Sequence changes in a minibinder against a Sphingomonas response regulator

The target is a response regulator from an unclassified Sphingomonas, possibly a single domain of it.

Target sequence: MPDRLAIFVVDDDPVFAESPCAMLHGMGHGATMFENANAARDGLSARQPDIVLLDCGLEGLSELTLRNRLQSRHPPIPVIIVSAPRWDAHHQIMRAYGAADVLEKPVTATELAGAITRALTAESS

Starting binder sequence: SSEEEKEEYDEIKKELVEVIRQYLSVEEALEYLNKKKKNVEKNKEDDDYEEQKKFLNEIIEEIKQ

This is the structural model for those sequences.
């Protein structure tokens, strides 16, 4: 397992702070919260995360622009979606937009840790 | 850089329309896009508010066609 990761967390509804940040902190990882995808993209100029968690999906201009910036990094930075599903095909849609994984709320720490591990090891295949 | 940004904008728009049409009914797509539009309007102070609003309106109009 990676020791300590730097993780960006994007959550466009900050009122519901039952966020993955608390889970990530409990795992010993660094989590930086951003209220939208553009703020996270601006944050890339200051530091590069190992993973980005999106609690807002990948269906907008700002989110897909962020995805493009993450995919252009060396190594590419995976995106994990953590959200309530909106459609039967939600998982397939997020995958089609380039998500490494999609987790449905409510998420356990075990599920999140597993998704992180899979996303980081999938880059080697 | 401005030309690269326009190309990226156009590619993102095309990709989003293609994926939406592949997986969602028109009704589902419009419901989601209108929710995103309302979210964008809550953040009028964002530097790219007008661009995001324009983008969503363009996608909505294309989905209706």
């Amino acid at each position: 397992m990676p020791d300590r990761l730097a993780i960006f967390v994007v959550d466009d509804d900050p009122v519901f702070a039952e966020s993955p940040c608390a889970m990530l902190h409990g795992m010993g990882h660094g989590a930086t919260m951003f209220e939208n995808a553009n703020a996270a993209r601006d944050g890339l100029s200051a530091r590069q995360p190992d993973i980005v968690l999106l609690d807002c999906g990948l269906e907008g201009l700002s989110e897909l622009t962020l995805r493009n910036r993450l995919q252009s990094r060396h190594p590419p930075i995976p995106v994990i979606i953590v959200s309530a599903p909106r459609w039967d095909a939600h998982h397939q849609i997020m995958r089609a937009y380039g998500a490494a994984d999609v987790l449905e709320k409510p998420v356990t720490a075990t599920e999140l840790a597993g998704a992180i591990t899979r996303a980081l090891t999938a880059e080697s295949s | 850089s401005s030309e690269e940004e326009k190309e990226e904008y156009d590619e993102i728009k095309k990709e989003l329309v293609e994926v939406i049409r592949q997986y969602l009914s028109v009704e589902e797509a419009l419901e989601y896009l209108n929710k995103k539009k309302k979210n964008v309007e809550k953040n009028k102070e964002d530097d790219d508010y007008e661009e995001q609003k324009k983008f969503l309106n363009e996608i909505i109009e294309e989905i209706k066609q």

All structures and outcomes here come from computed predictions of the interface, not from measurements.

1. E8N is predicted to be highly damaging. In the parent sequence, the best design so far, Glu8 in the first helix forms a salt bridge with the target's Arg69 and a hydrogen bond with its Asn68. The mutant cannot be placed reliably on the target, plausibly because asparagine is shorter and uncharged.

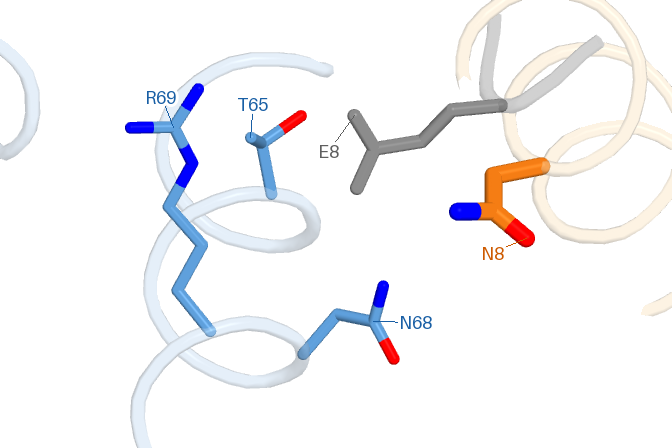
E8N near the target's Thr65, Asn68 and Arg69, with the old side chain gray, the new one orange and target residues blue. Only one of the repeated predictions is pictured each time, with dashes for its possible hydrogen bonds; the text follows the consensus of the predictions, so the two can differ.

2. I12Y+L16Y+D46T is expected to hurt badly. The binder's Ile12 normally rests on the target's Leu61, Leu64 and Thr65, and its Leu16 on Glu59 and Tyr97, while its loop residue Asp46 makes little contact. Two bulky tyrosines may crowd this surface, but no dependable binding mode emerges to show it.

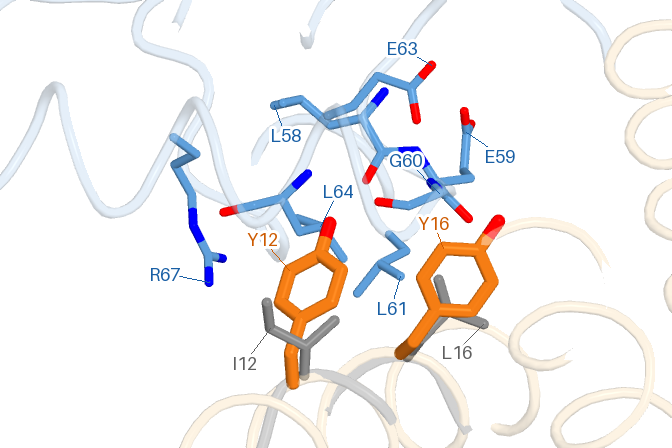
I12Y and L16Y laid onto the parent pose, near the target's Glu59, Leu61 and Leu64.

3. For E8L+V19I+D48S, the predicted effect is strongly negative, and the mutant's placement is uncertain. The changes remove the charge that pairs with the target's Arg69, enlarge a residue lying against its Ala96 and Tyr97, and replace a hydrogen-bond partner of its Asn38. Given the first mutant, losing the binder's Glu8 may be explanation enough.

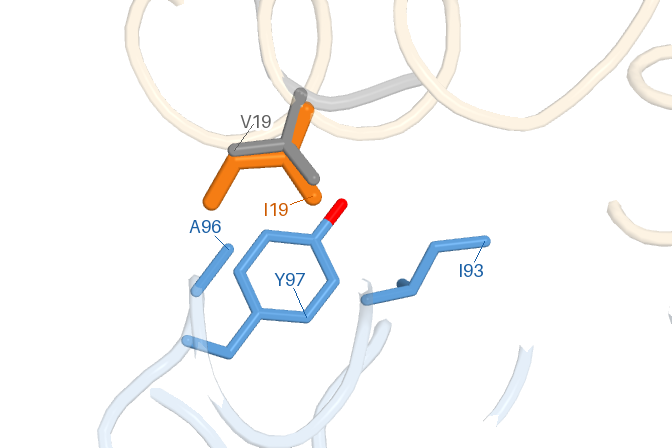
V19I laid onto the parent pose, beside the target's Ile93, Ala96 and Tyr97.

4. Y9F+E28D+K36F is predicted to be very harmful. The binder's Tyr9, which touches the target's Leu61, loses its hydroxyl, and its Glu28 has no lasting contact to lose. Phenylalanine at position 36, in the second helix, cannot keep lysine's salt bridge to the target's Glu63. That is one possible cause, although no trustworthy complex is obtained.

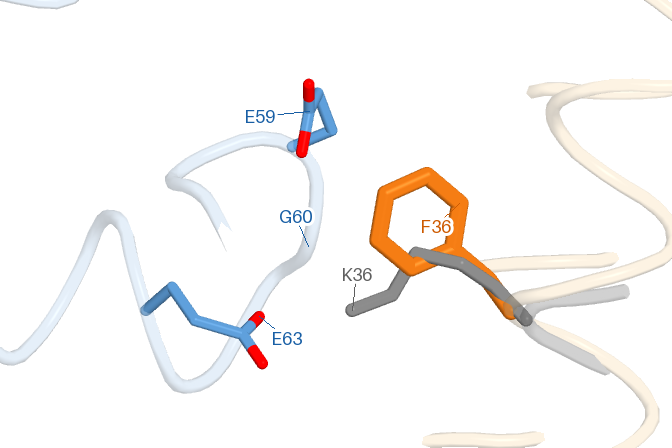
K36F laid onto the parent pose, near the target's Glu59, Gly60 and Glu63.

5. L24M is predicted to weaken binding. Methionine, in the loop after the first helix, meets the target's Trp87 and Ile93 just as leucine does, so the local contacts do not explain the result. Farther away, the binder's Glu8 loses its hydrogen bond to Asn68 and its Glu51 leaves Leu61.

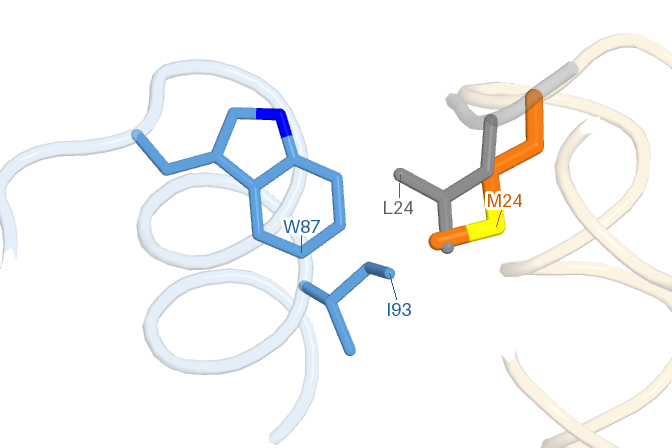
L24M beside the target's Trp87 and Ile93.

6. E8W is expected to hurt considerably. Tryptophan lies against the target's Leu64 and Asn68 but gives up the salt bridge to Arg69. The binder's Ile12 also moves from Leu61 and Thr65 to Tyr97, and its Glu15 parts from Arg67. Added nonpolar surface seems a poor substitute for the charge pair.

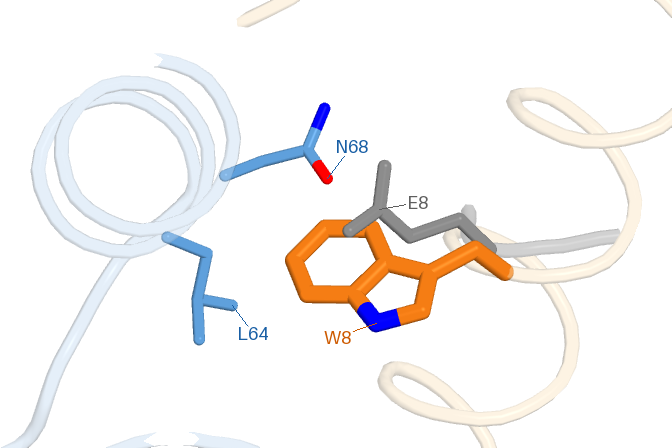
E8W with the old binder laid onto the new pose, beside the target's Leu64 and Asn68.

7. Y23W+E28K+D48P is predicted to be severely damaging, with no credible docked arrangement. Tryptophan may be too large where the binder's Tyr23 meets the target's Ala89, Gln92 and Ile93. Proline, meanwhile, stiffens a loop and removes the hydrogen bond to the target's Asn38, and position 28 reverses charge. The contributions cannot be separated.

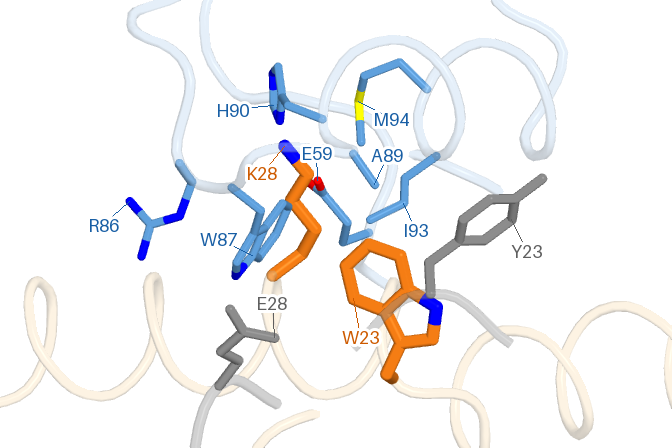
Y23W and E28K laid onto the parent pose, near the target's Arg86, Trp87, Ala89 and Ile93.

8. The predicted effect of E8S+E15K+K35A is strongly negative. The binder shifts, and its Lys15 trades glutamate's salt bridge to the target's Arg67 for a hydrogen bond to Gln71 and contact with Tyr97. Position 35 has no steady partner before or after. Serine only grazes the target's Asn68, and the lost pairing with Arg69 is again a likely cost.

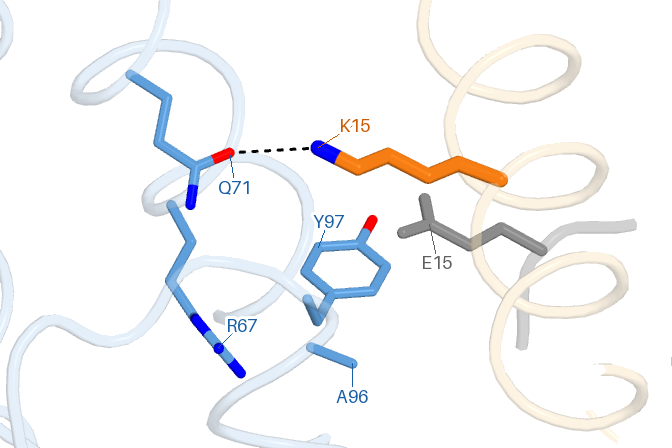
E15K among the target's Arg67, Gln71, Ala96 and Tyr97.

9. E15R+Q52S+L56Y is predicted to be advantageous. In a shifted pose, the binder's Arg15 forgoes the salt bridge to the target's Arg67, lies along Tyr97, and hydrogen-bonds to that residue's backbone and to Gln71. In the third helix, two positions that had little contact now engage the target: Ser52 touches Gly60 and bonds to the Leu61 backbone, and Tyr56 bonds to the Glu59 backbone. These polar attachments may jointly account for the gain. The mutant becomes the parent sequence.

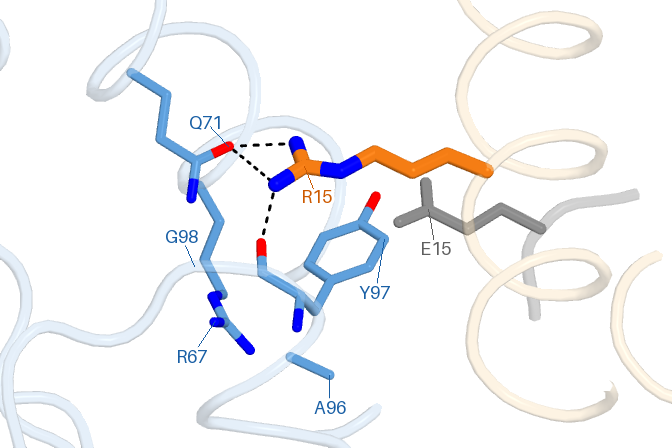
E15R near the target's Arg67, Gln71, Tyr97 and Gly98.

10. E8R+L16M+F55W is predicted to weaken binding greatly. The binder docks differently, with its Arg8 on the target's Tyr97 and its Met16 displaced from there to Leu58, Glu59 and His90. Its Trp55 adds Gly60 to phenylalanine's contacts with Leu61 and Leu64. Putting a positive charge opposite the target's Arg69 may drive the rearrangement.

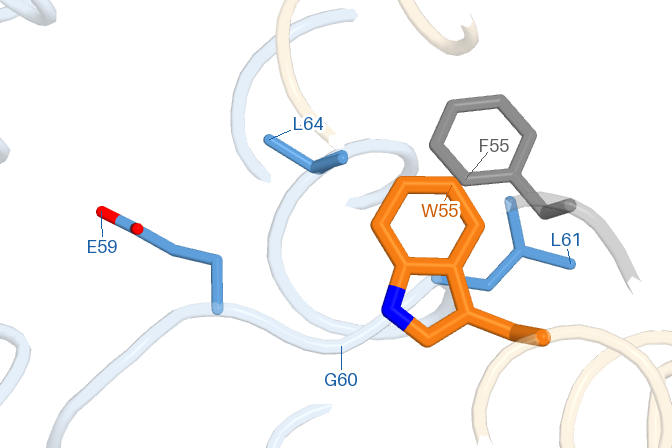
F55W beside the target's Gly60, Leu61 and Leu64.

11. R15L+K36R+D48Y is expected to hurt. The binder's Leu15 still touches the target's Tyr97 but cannot make arginine's hydrogen bonds. Its Arg36 keeps a salt bridge to Glu59 and adds one to Asp88, yet approaches the like-charged Arg86. Its Tyr48 rests on Asn38 and Ser62 without aspartate's hydrogen bonds to Ser62. Any of these losses or strains could contribute.

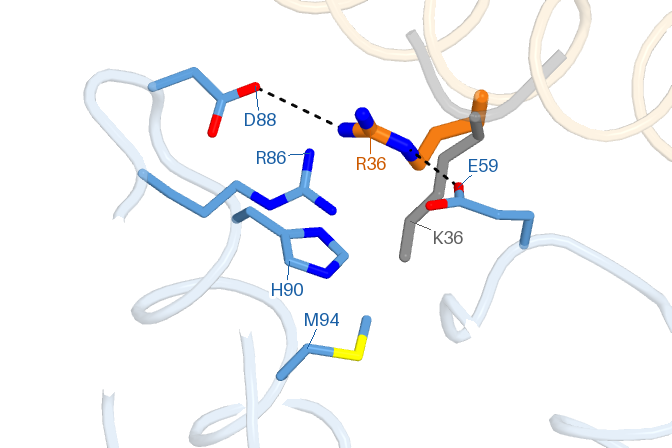
K36R near the target's Glu59, Arg86 and Asp88.

12. E8Q+Y9W+R15K is predicted to be very harmful. The binder's Trp9 stays on the target's Leu61, and its Lys15 retains Gln71 and Tyr97, though without the backbone hydrogen bond. Its Gln8 merely brushes Thr65 and Arg69. Glutamine is about the size of glutamate, which suggests that the charge matters, although it is not tested alone here.

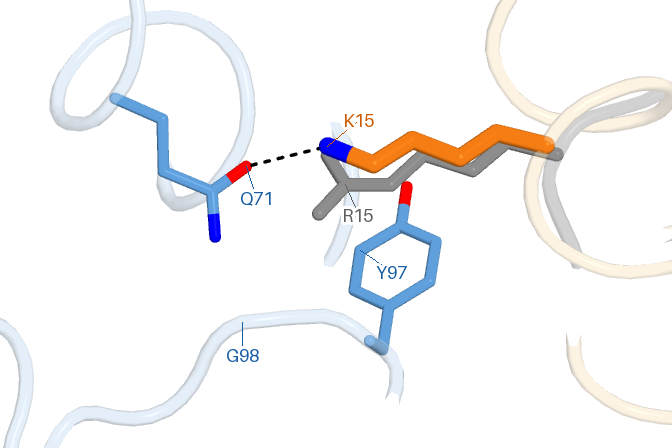
R15K beside the target's Gln71, Tyr97 and Gly98.

13. R15Q+V19I+E31K is predicted to be tolerated, without a gain, so the parent sequence stays. The binder's Ile19 keeps valine's contacts with the target's Ile93, Ala96 and Tyr97, and position 31 remains off the interface. Its Gln15 touches Tyr97 without arginine's hydrogen bonds, and its Leu16 leaves that ring. Those bonds therefore appear dispensable in this combination.

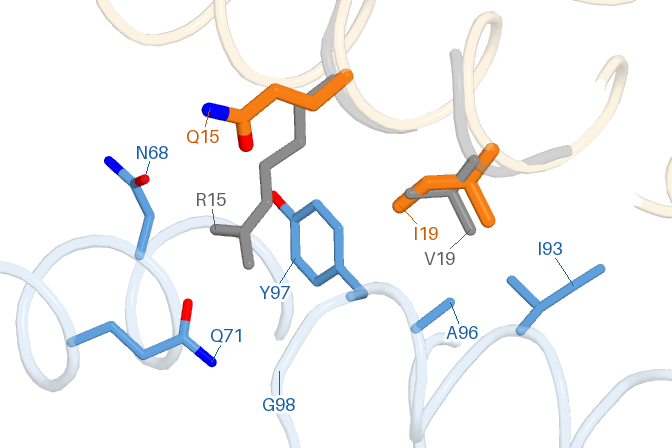
V19I and R15Q near the target's Gln71, Ile93, Ala96 and Tyr97.

14. I12V is expected to help. Valine touches the same target residues as isoleucine, namely Leu64, Thr65 and Asn68. The smaller side chain may let the first helix settle more closely, since the binder's Glu8 now reaches Thr65 and its Arg15 bonds to Asn68, although its Ser52 leaves Gly60. The change is carried forward.

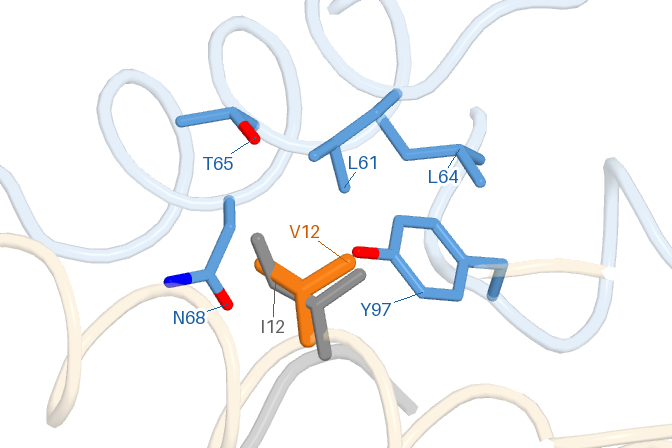
I12V among the target's Leu61, Leu64, Thr65 and Asn68.

15. For E8D, the predicted effect is negative. Aspartate preserves the salt bridge to the target's Arg69 and the contact with Thr65, but no longer lies against the arginine side chain. This is a milder setback than in the mutants lacking an acid here, suggesting that charge matters most and glutamate's extra reach adds to it.

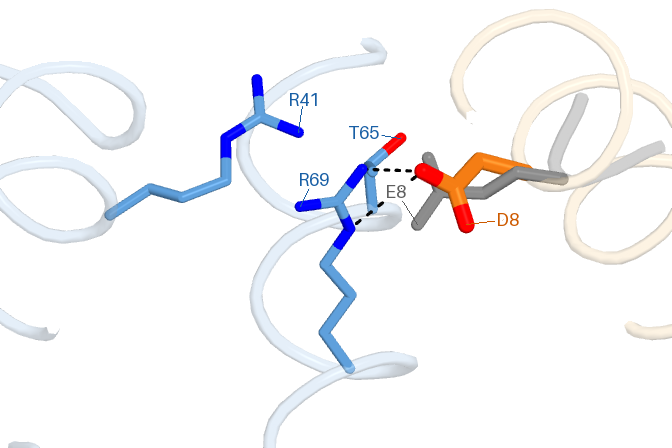
E8D near the target's Arg41, Thr65 and Arg69.

16. Y23V+D46R+F55L is predicted to strengthen binding. The binder's Val23 meets the target's Ile93 in place of tyrosine's partners, Gln92 and Ala96, and its Leu55 keeps Leu61 while releasing Leu64. At position 46, previously without steady contact, arginine lies on the target's Leu58 and pairs with Glu63. The binder's Val12 gains Leu61 and its Ile20 gains Ile93, while its Lys36 loses the bridge to Glu59. Smaller nonpolar residues and the new charge pair may both contribute, and all three changes enter the parent sequence.

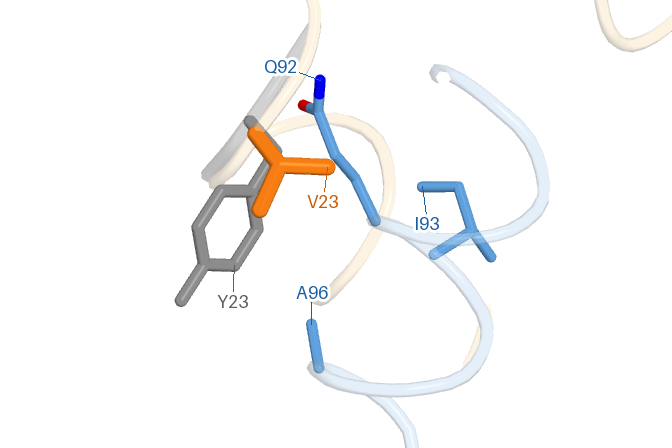
Y23V beside the target's Gln92, Ile93 and Ala96.

17. R15N+L24V+N39A is predicted to be harmful. The binder's Asn15 touches the target's Tyr97 but loses the hydrogen bonds to Asn68, Gln71 and the Tyr97 backbone. Its Val24 holds Ala89 but not Ile93, and its Tyr32 loses Ala89 and a bond to His90. Position 39 is marginal either way. Since glutamine at 15 is tolerated in an earlier combination, the thinner packing may share the blame.

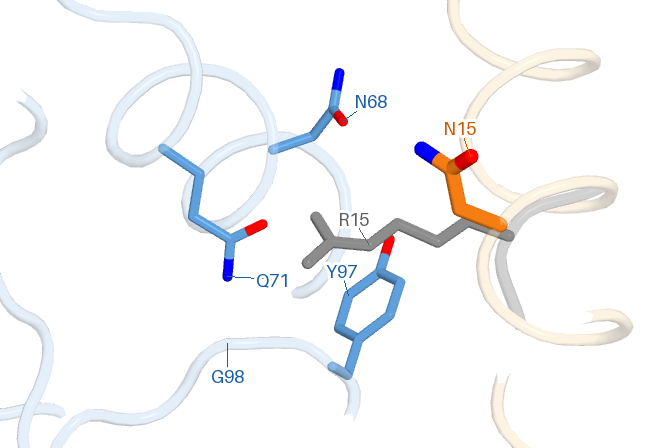
R15N near the target's Asn68, Gln71 and Tyr97.

18. E51F is predicted to be harmless but no improvement, and is not kept. Phenylalanine in the third helix contacts the target's Leu61, as glutamate does, while the binder's Leu55 loses that contact. The ring may simply take its neighbor's share of the same surface.

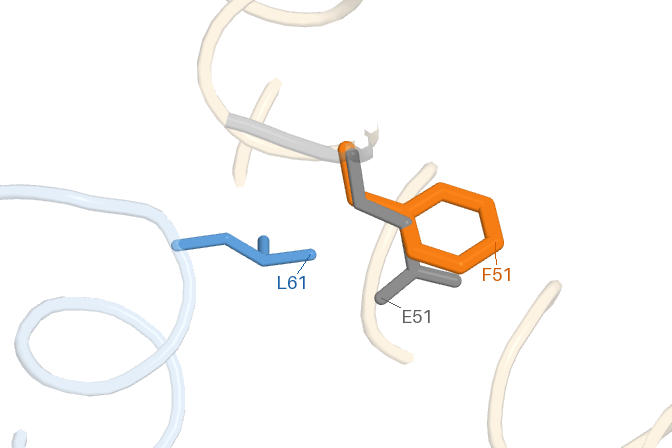
E51F beside the target's Leu61.

19. K35L is expected neither to help nor to hurt, leaving the parent sequence unchanged. Leucine and lysine both rest on the target's Trp87, so a hydrocarbon chain seems sufficient here, with or without a terminal charge.

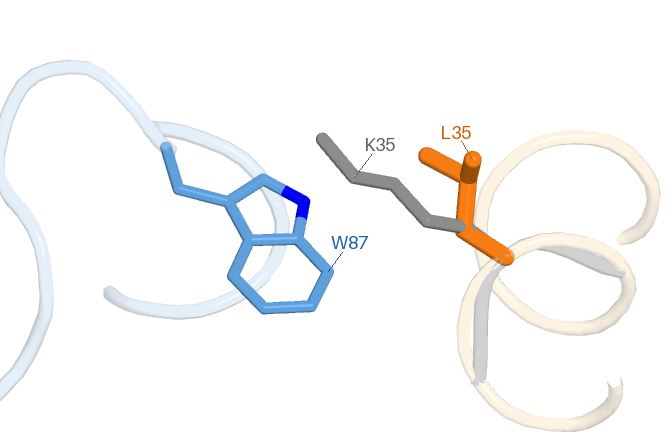
K35L beside the target's Trp87.

The best design overall is mutant 16, which carries I12V+E15R+Y23V+D46R+Q52S+F55L+L56Y. It has a confidently modelled interface and is predicted to bind far better than the starting binder.

Final binder sequence: SSEEEKEEYDEVKKRLVEVIRQVLSVEEALEYLNKKKKNVEKNKERDDYEESKKLYNEIIEEIKQ

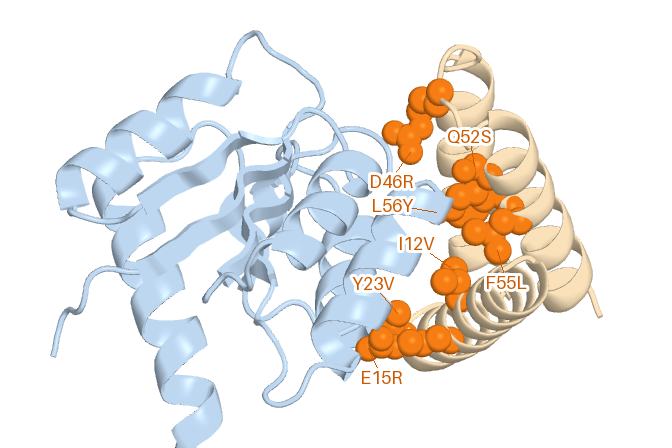
The final complex, with the target pale blue, the binder pale orange and side chains that differ from the start as orange spheres.

For this target, the predictions most consistently favor glutamate at binder position 8, opposite the target's Arg69. Every replacement tried, alone or in combination, fares worse, including aspartate.

They also favor compact nonpolar side chains along the first helix and the following loop. Binder Val12 covers the target's Leu61 and Leu64, while binder Leu16, Val19, Ile20, Val23 and Leu24 share the surface formed by Ala89, Ile93, Ala96 and Tyr97. The binder's Tyr9, Glu51 and Leu55 surround the target's Leu61, and its Tyr32, Lys35 and Lys36 meet Trp87, with Tyr32 also bonding to His90.

The favored polar residues are binder Arg15 toward the target's Asn68, Gln71 and Tyr97, Arg46 toward Glu63, Asp48 toward Ser62, and Ser52 and Tyr56 toward the backbone of Leu61 and Glu59. Apart from the original Asp48, these arrive in groups, so their individual worth is uncertain.

The predictions argue against removing or reversing the charge at binder position 8, against methionine at 24 and, less firmly because they are tried only in combination, against larger aromatic rings at 12, 16, 23 and 55. Making positions 35 or 51 more hydrophobic brings no predicted benefit.